# Antibody substitutions against a glycine cleavage H protein

The target was the probable glycine cleavage system H protein of *Natronomonas pharaonis*.

Target sequence: MSFDVPADRRYLESHEWAQPDDDVVRVGITDFAQDELGDIVFVELPSVGDRIEHEAEFGVIESIKAVSDLYAPVSGEVVAVNDDLEDAPELVNDDPFGDGWLLEVEADGDDYESLLTADEYEAQIA

Starting antibody Fv, numbered sequentially along each chain: VH: QVQLVQSGAEVKKPGASVKVSCKASGYISTHAYVNWVRQAPGQGLEWMGEIKTQTGTTYYDEKFQGRVTMTRDTSISTAYMELSRLRSDDTAVYYCARHDISILSNEIYWGQGTTVTVSS VL: DIQMTQSPSFLSASVGDRVTITCRASQSIKISLAWYQQKPEKAPKRLIYKASWLDSGVPSRFSGSGSGTEFTLTISSLQPEDFATYYCQQDVSGSSTFGQGTKLEIK

Predicted starting complex, target first:
């Protein structure tokens, strides 16, 4: 099966992605992860102002067949959450790299440089 | 299949230290949490702390802060728990338990336990 | 520091009975609760994670419910192999606590 893996962002081994945009980093899960989880029915996210830590749990994602922790690709303060996911969690399935984004953080370390490139991540899921 | 194999039983005197190892084998992510849990004879389970294998970051229960040190050696997929200034009430079975840092994994694996006996 | 209180501490029941064990947290842990079964001289075995999700291979007679501060483990029809001690565990990152345990004896 072939999965989209955009080159404009980096990836945690846990299948979360981090996309920098100026002063913030946007976070979501990959096309591979949403396919493996199945239909997403619920996403629990932190509040704006909360702090998340690299490779620590920041939220919960539930599909029709599984429930899992979401792990932070970078450390920082949450500055936005995707409120659309409350009513339309299937956006994570339909557009995992776009409208299915989870949250944005002001990253305050250099964890991004330690993340997998698209090529490295693609090799992991091959 | 993932397996956790712990070091063998130990007999120690009060005031000594013990270091228990927990070696992971099988399919192994380098990014995991290893928890240490002990159980004194006839007693319940007692969480001691955890270590993040990639970074070595540790979190200790307050009861053990100052006496416990958790470390790991990623080159041999092994975590360690060292408990110092042993007392007779540290006699227990010590378990390691591992779960991967992964959105796609809900599995937890337990070691077989290591009996530590502290007696004069 | 989160305290976990299990009840009852001991439970005696017959094969076929419905058994309920409760666990209370001193503050909300949302759904970050696991249930463990432990038989004598064995490592604990997780039955339930995230309050209500069965681990692979766990019989469907086991179920979990609750959120926040109150949680329940139910065995719908007790079997002889269910003789064991049961523990709840709160599993918030960087901190964890087990309940004191419930010893289930089969009449």
């Amino acid at each position: 099966m072939s999965f989209d893996v955009p080159a404009d962002r980096r990836y945690l081994e846990s299948h979360e992605w981090a996309q920098p945009d100026d002063d913030v980093v946007r976070v979501g899960i990959t096309d591979f992860a949403q396919d493996e989880l199945g239909d997403i029915v619920f996403v629990e996210l932190p509040s704006v102002g909360d702090r998340i830590e690299h490779e620590a749990e920041f939220g919960v994602i539930e599909s029709i067949k599984a429930v899992s922790d979401l792990y932070a690709p970078v450390s920082g303060e949450v500055v936005a959450v995707n409120d659309d996911l409350e009513d339309a969690p299937e956006l994570v399935n339909d557009d995992p790299f776009g409208d299915g984004w989870l949250l944005e953080v002001e990253a305050d370390g250099d964890d991004y440089e330690s993340l997998l490139t698209a090529d490295e991540y693609e090799a992991q899921i091959a | 299949q993932v397996q956790l194999v712990q070091s063998g039983a130990e007999v120690k005197k009060p005031g000594a230290s013990v270091k228990v190892s927990c070696k992971a084998s099988g399919y192994i992510s380098t990014h995991a949490y290893v928890n240490w849990v002990r159980q004194a004879p006839g007693q319940g389970l007692e969480w001691m702390g955890e270590i993040k294998t990639q970074t070595g970051t540790t979190y200790y229960d307050e009861k053990f802060q100052g006496r416990v040190t958790m470390t790991r050696d990623t080159s041999i997929s092994t975590a360690y728990m060292e408990l110092s200034r042993l007392r007779s009430d540290d006699t227990a079975v010590y378990y390691c338990a591992r779960h991967d840092i992964s959105i796609l994994s809900n599995e937890i694996y337990w070691g077989q336990g290591t009996t530590v006996t502290v007696s004069s | 520091d989160i305290q976990m209180t299990q009840s009852p501490s001991f439970l005696s029941a017959s094969v076929g009975d419905r058994v309920t064990i409760t666990c209370r947290a001193s503050q909300s842990i949302k759904i970050s609760l696991a249930w463990y079964q432990q038989k004598p001289e064995k490592a604990p075995k997780r039955l339930i994670y995230k309050a209500s999700w069965l681990d692979s291979g766990v019989p469907s007679r086991f179920s979990g419910s609750g959120s926040g501060t109150e949680f329940t483990l139910t065995i719908s029809s007790l079997q002889p192999e269910d003789f064991a001690t049961y523990y709840c565990q709160q599993d918030v990152s960087g901190s964890s606590t087990f309940g004191q345990g419930t010893k289930l004896e089969i009449k």

None of these binders was made or tested; all structures and binding effects were predicted.

## The heavy chain beside Glu13 and Glu55

In the first round, given H:His31Gly, predicted binding dropped. (H: and L: mark the binder's heavy and light chains; target residues have no prefix.) The histidine, in CDR-H1, had rested against Glu13 and Glu55 and hydrogen-bonded to the latter. Glycine only grazed Glu13, and although H:Thr30 picked up that residue, H:Ile103 lost a backbone hydrogen bond to Ser14. Removing the side chain probably left this patch poorly covered. The starting design remained the template, the best design so far and the base for the next round.

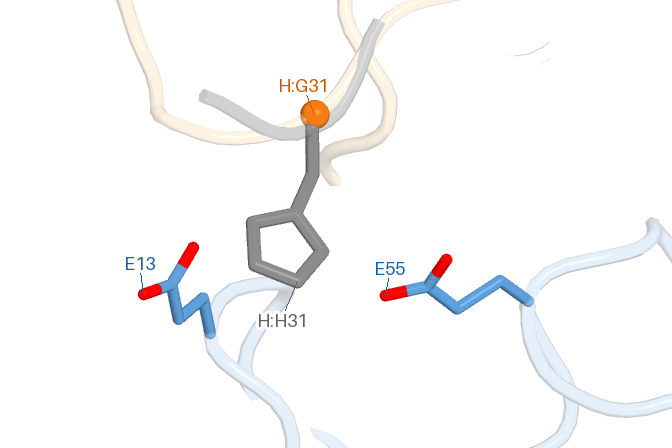
H:His31Gly beside Glu13 and Glu55, with the old side chain in gray, the new residue in orange and target residues in blue. Each close-up shows one of several predicted models, with close polar atoms joined by dashes; the discussion ignores those that don't recur across predictions.

With H:Lys52Asn, modelled binding improved. The CDR-H2 lysine had hydrogen-bonded to the backbone of the target's His54, whereas asparagine bonded to Glu55. New hydrogen bonds also linked H:His31 to Glu13 and the H:Ser102 backbone to Ser14. A short, neutral amide seemed to fit better than a long, positive side chain, even beside a glutamate. This became the template.

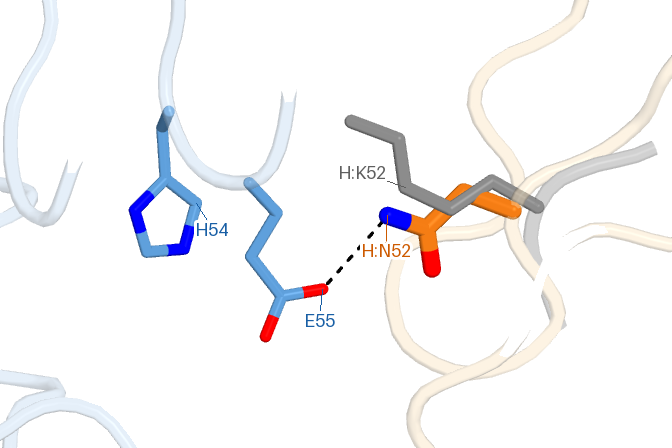
H:Lys52Asn with the target's His54 and Glu55.

## CDR-L3 and CDR-H2 along Glu55 to Glu57

With L:Ser93Val, the binder was expected to rank alongside the template. Serine in CDR-L3 had touched and hydrogen-bonded to Glu57. Valine lay against Ala56 and Glu57 and made a backbone hydrogen bond to the latter, apparently an even trade for the hydroxyl. The template kept its serine.

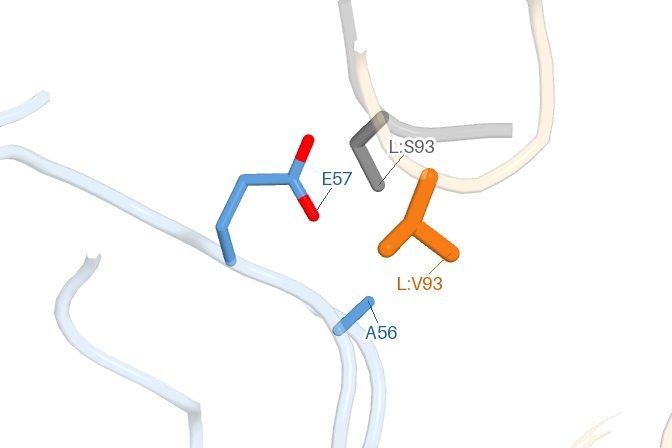
L:Ser93Val next to Ala56 and Glu57.

Predicted affinity after H:Asn52Lys + H:Gln54Arg was sharply reduced. Asparagine had bonded to Glu55, which glutamine only brushed. Both new CDR-H2 residues formed salt bridges with it and hydrogen bonds to the target's His54. However, H:His31 and H:Tyr33 lost their hydrogen bonds to Glu55, and H:Ile101 lost its packing there. Two long cations may have displaced a better network, though neither could be blamed alone. The pair was dropped.

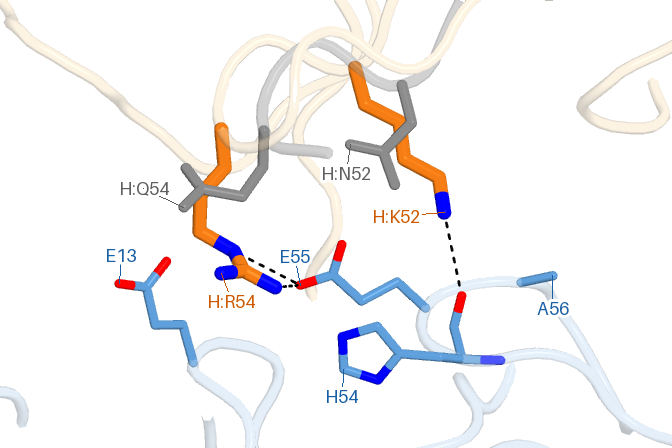
H:Asn52Lys + H:Gln54Arg among the target's Glu13, His54, Glu55 and Ala56.

## Around Ser14, Glu62 and the Glu55 loop

When H:Ser102Asn + L:Ser52Arg was applied, computed binding went up slightly. In CDR-H3, asparagine kept serine's backbone hydrogen bond to Ser14. In CDR-L2, where serine had made no lasting contact, arginine reached Glu62 and formed a salt bridge. That bridge was a plausible source of the gain, but the substitutions were not tried separately. Both entered the template.

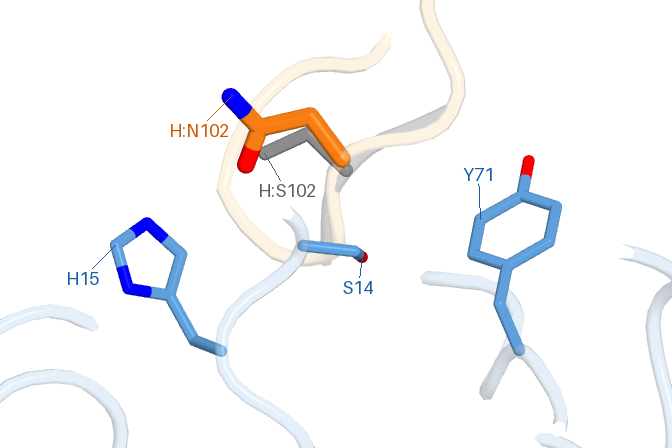
H:Ser102Asn near Ser14, His15 and Tyr71.

Given H:Gln54His + L:Ser93Val, predicted binding rose a little. Histidine preserved glutamine's packing against Glu55 and added a hydrogen bond, while valine settled on Glu57, which serine had only skimmed in this template. Meanwhile H:His31 let go of Glu55, and H:Ser29 lost a hydrogen bond to Glu13. Valine alone had made little difference earlier, which hinted that the histidine helped, although the background had since changed. Both were carried forward.

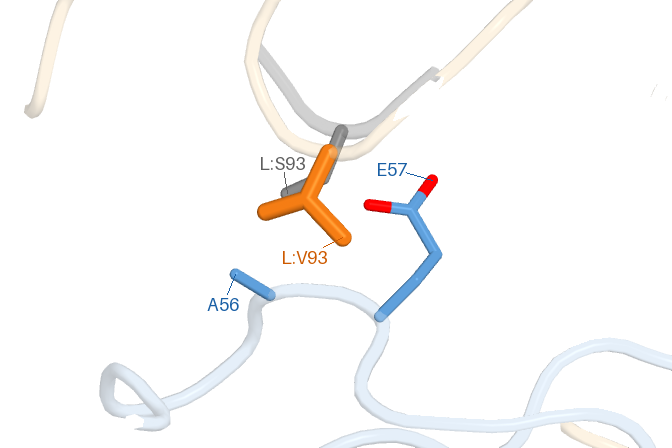
L:Ser93Val shown with Ala56 and Glu57.

With L:Val92Ser, modelled binding held steady. This CDR-L3 valine had no consistent contact with the target, and serine only just reached Glu57. Neighbouring L:Val93 gained contact with Ala56 and a backbone hydrogen bond to Glu57, to no evident benefit. Position 92 seemed peripheral, and valine stayed.

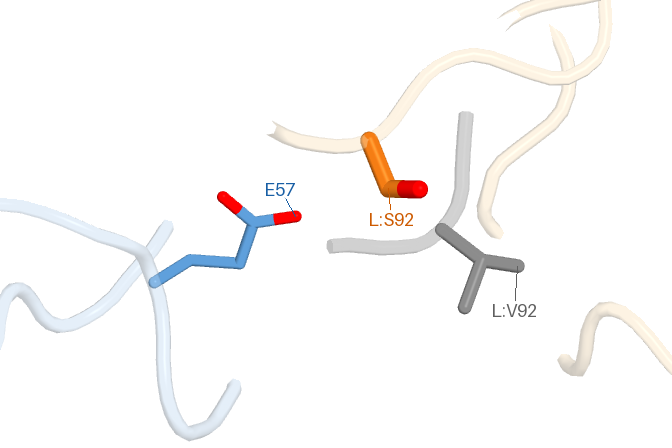
L:Val92Ser beside Glu57.

## The Tyr71, Val67 and Glu13 patches

With H:Ile101Trp + L:Trp53Leu, the binder was predicted to rank far below the template. Tryptophan in CDR-H3 kept isoleucine's contacts with Glu55 and Tyr71 and added Leu12 and Ser14, but H:Asn102 and H:Ile103 lost their backbone hydrogen bonds to Ser14. In CDR-L2, the original tryptophan had covered Glu62, Lys65, Ala66 and Val67; leucine reached only Val67. Extra bulk may have shifted one loop while lost bulk uncovered the surface under the other. Neither substitution was kept.

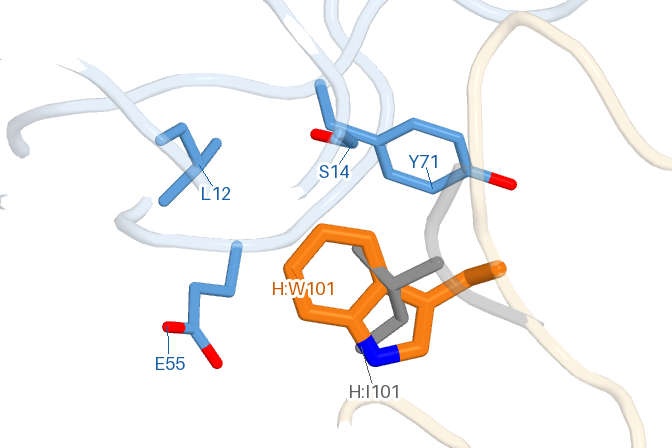
H:Ile101Trp among Leu12, Ser14, Glu55 and Tyr71.

Expected affinity after H:His31Arg was essentially unchanged. Histidine had leaned on Glu13 and hydrogen-bonded to it. Arginine kept the packing and formed salt bridges with Glu13 and Glu55, but H:Asn102 lost its bond to Ser14 and H:Ile103 its contact with Ile29. Those losses, or the cost of stripping water from charged groups, may have offset the bridges. The template stood.

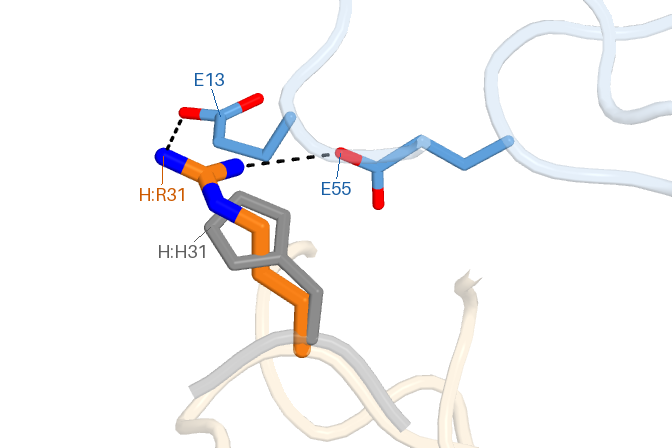
H:His31Arg with Glu13 and Glu55.

Once H:His54Lys + L:Trp53Asn was applied, predicted binding went down. Lysine gave up histidine's hold on Glu55 for a salt bridge with Glu13, while H:His31 switched its hydrogen bond the opposite way. Asparagine retained only Val67 from the tryptophan's broad footprint, and H:Leu104 came away from Phe32. Both rounds that replaced L:Trp53 had fared poorly, suggesting that its large ring mattered, though each included another substitution. The pair was set aside.

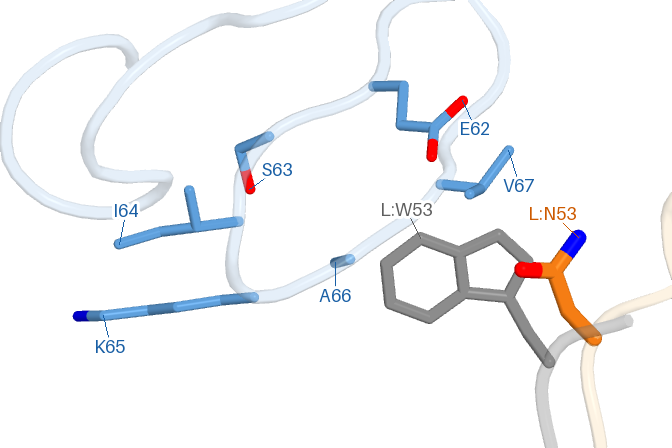
L:Trp53Asn beside the target stretch from Glu62 to Val67.

Given H:His31Arg + L:Arg52Tyr, computed binding stayed about level. At Glu13, histidine's hydrogen bond became arginine's salt bridge; at Glu62, arginine's salt bridge became tyrosine's hydrogen bond. CDR-H3 lost backbone bonds to Ser14 but gained a hydrogen bond from H:Asn106 to Ser68. The changes may have balanced, with each glutamate accepting a charged or a neutral partner. The template did not change.

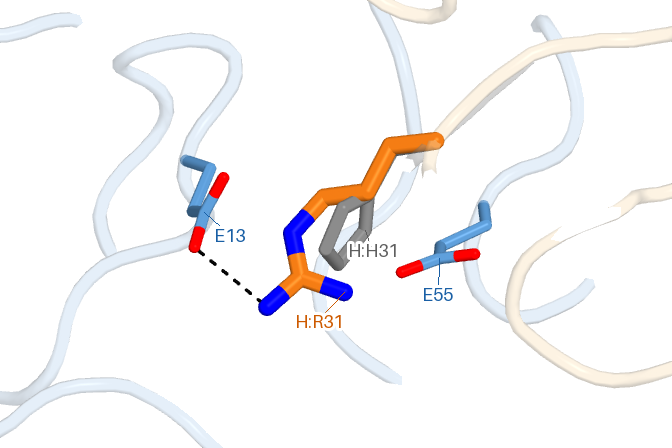
H:His31Arg near Glu13 and Glu55.

## The heavy-chain loops surrounding Glu55

With H:Tyr33Phe + H:His99Lys, predicted binding held roughly steady. Lacking tyrosine's hydroxyl, the CDR-H1 phenylalanine lost the hydrogen bond to the Glu55 backbone but sat against Glu55 and Ala56. In CDR-H3, histidine had made only glancing contact with Glu57 and Tyr71, whereas lysine formed a salt bridge with Asp69 and a hydrogen bond to Tyr71. L:Trp53 also slipped off Lys65 and Ala66. Gains and losses perhaps cancelled, and the pair was not adopted.

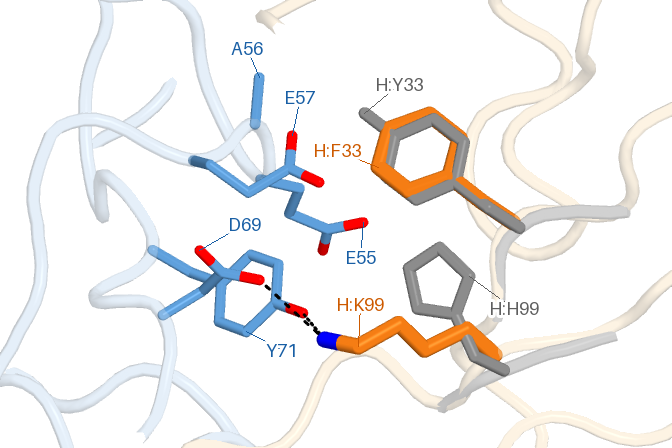
H:Tyr33Phe + H:His99Lys with Glu55, Ala56, Glu57, Asp69 and Tyr71.

With H:Ile101Glu, the binder ranked below the template in predicted binding. Glutamate touched Glu55 and Tyr71 as isoleucine had, but brought a negative charge close to that of Glu55. The hydrogen bonds from H:Asn52 to Glu55 and from H:Asn102 to Ser14 disappeared, as did the contact between H:Ile103 and Leu70. Charge repulsion was the likely cause, and isoleucine stayed.

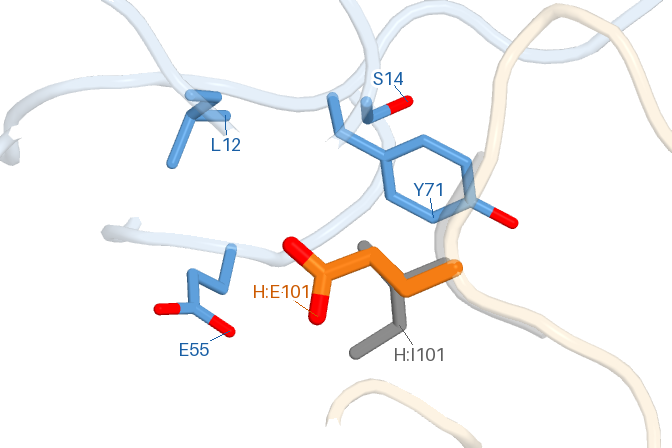
H:Ile101Glu among Leu12, Ser14, Glu55 and Tyr71.

Modelled affinity after H:His31Leu + H:His54Ser was about the same. Leucine could not repeat histidine's hydrogen bond to Glu13, but it spread across Leu12, Glu13 and Glu55. Serine kept a hydrogen bond to Glu55 without histidine's packing. Together with the glycine and arginine results, this suggested that filling position 31 mattered more than any particular chemistry there. The template was retained.

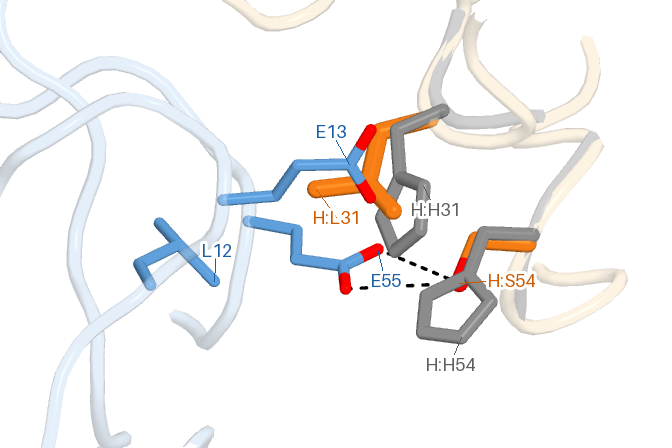
H:His31Leu + H:His54Ser beside Leu12, Glu13 and Glu55.

## The whole interface

The best design was the template from the sixth round, predicted to bind far better than the start. It carried H:Lys52Asn + H:Gln54His + H:Ser102Asn + L:Ser52Arg + L:Ser93Val.

Final sequence: VH: QVQLVQSGAEVKKPGASVKVSCKASGYISTHAYVNWVRQAPGQGLEWMGEINTHTGTTYYDEKFQGRVTMTRDTSISTAYMELSRLRSDDTAVYYCARHDINILSNEIYWGQGTTVTVSS VL: DIQMTQSPSFLSASVGDRVTITCRASQSIKISLAWYQQKPEKAPKRLIYKARWLDSGVPSRFSGSGSGTEFTLTISSLQPEDFATYYCQQDVVGSSTFGQGTKLEIK

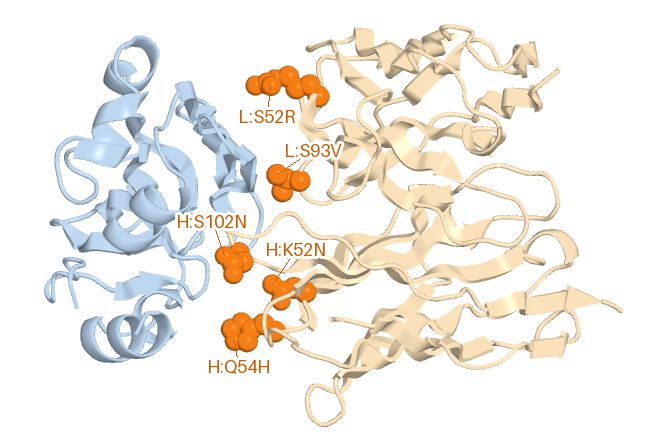
The final complex, with the target in pale blue, the binder in pale orange and side chains that differ from the start as orange spheres.

In this confidently modelled interface, H:Ile103 and H:Leu104 covered a largely hydrophobic patch that included His15, Ile29, Phe32, Leu37 and Leu70, while the CDR-H3 backbone bonded to Ser14, Ser68 and Tyr71. On the light chain, L:Tyr49 and L:Lys50 lay against Val67, and the lysine paired with Asp69. These four residues were never varied, so their importance was inferred from structure alone.

Around them, the predictions favored compact hydrogen-bond donors facing Glu55, most clearly H:Asn52, with histidine or serine tolerated at heavy position 54. They favored a substantial side chain at heavy position 31 and a medium-sized hydrophobic one, isoleucine, at heavy position 101. Paired substitutions pointed more tentatively to the broad ring of L:Trp53 and to a partner for Glu62 at light position 52.

The predictions disfavored glycine at heavy position 31, an acid at heavy position 101, and long cations together at heavy positions 52 and 54. They also disfavored both pairs that shrank L:Trp53, especially the one that enlarged H:Ile101. Acidic as this surface was, extra salt bridges brought no predicted gain when they came at the expense of existing packing and hydrogen bonds.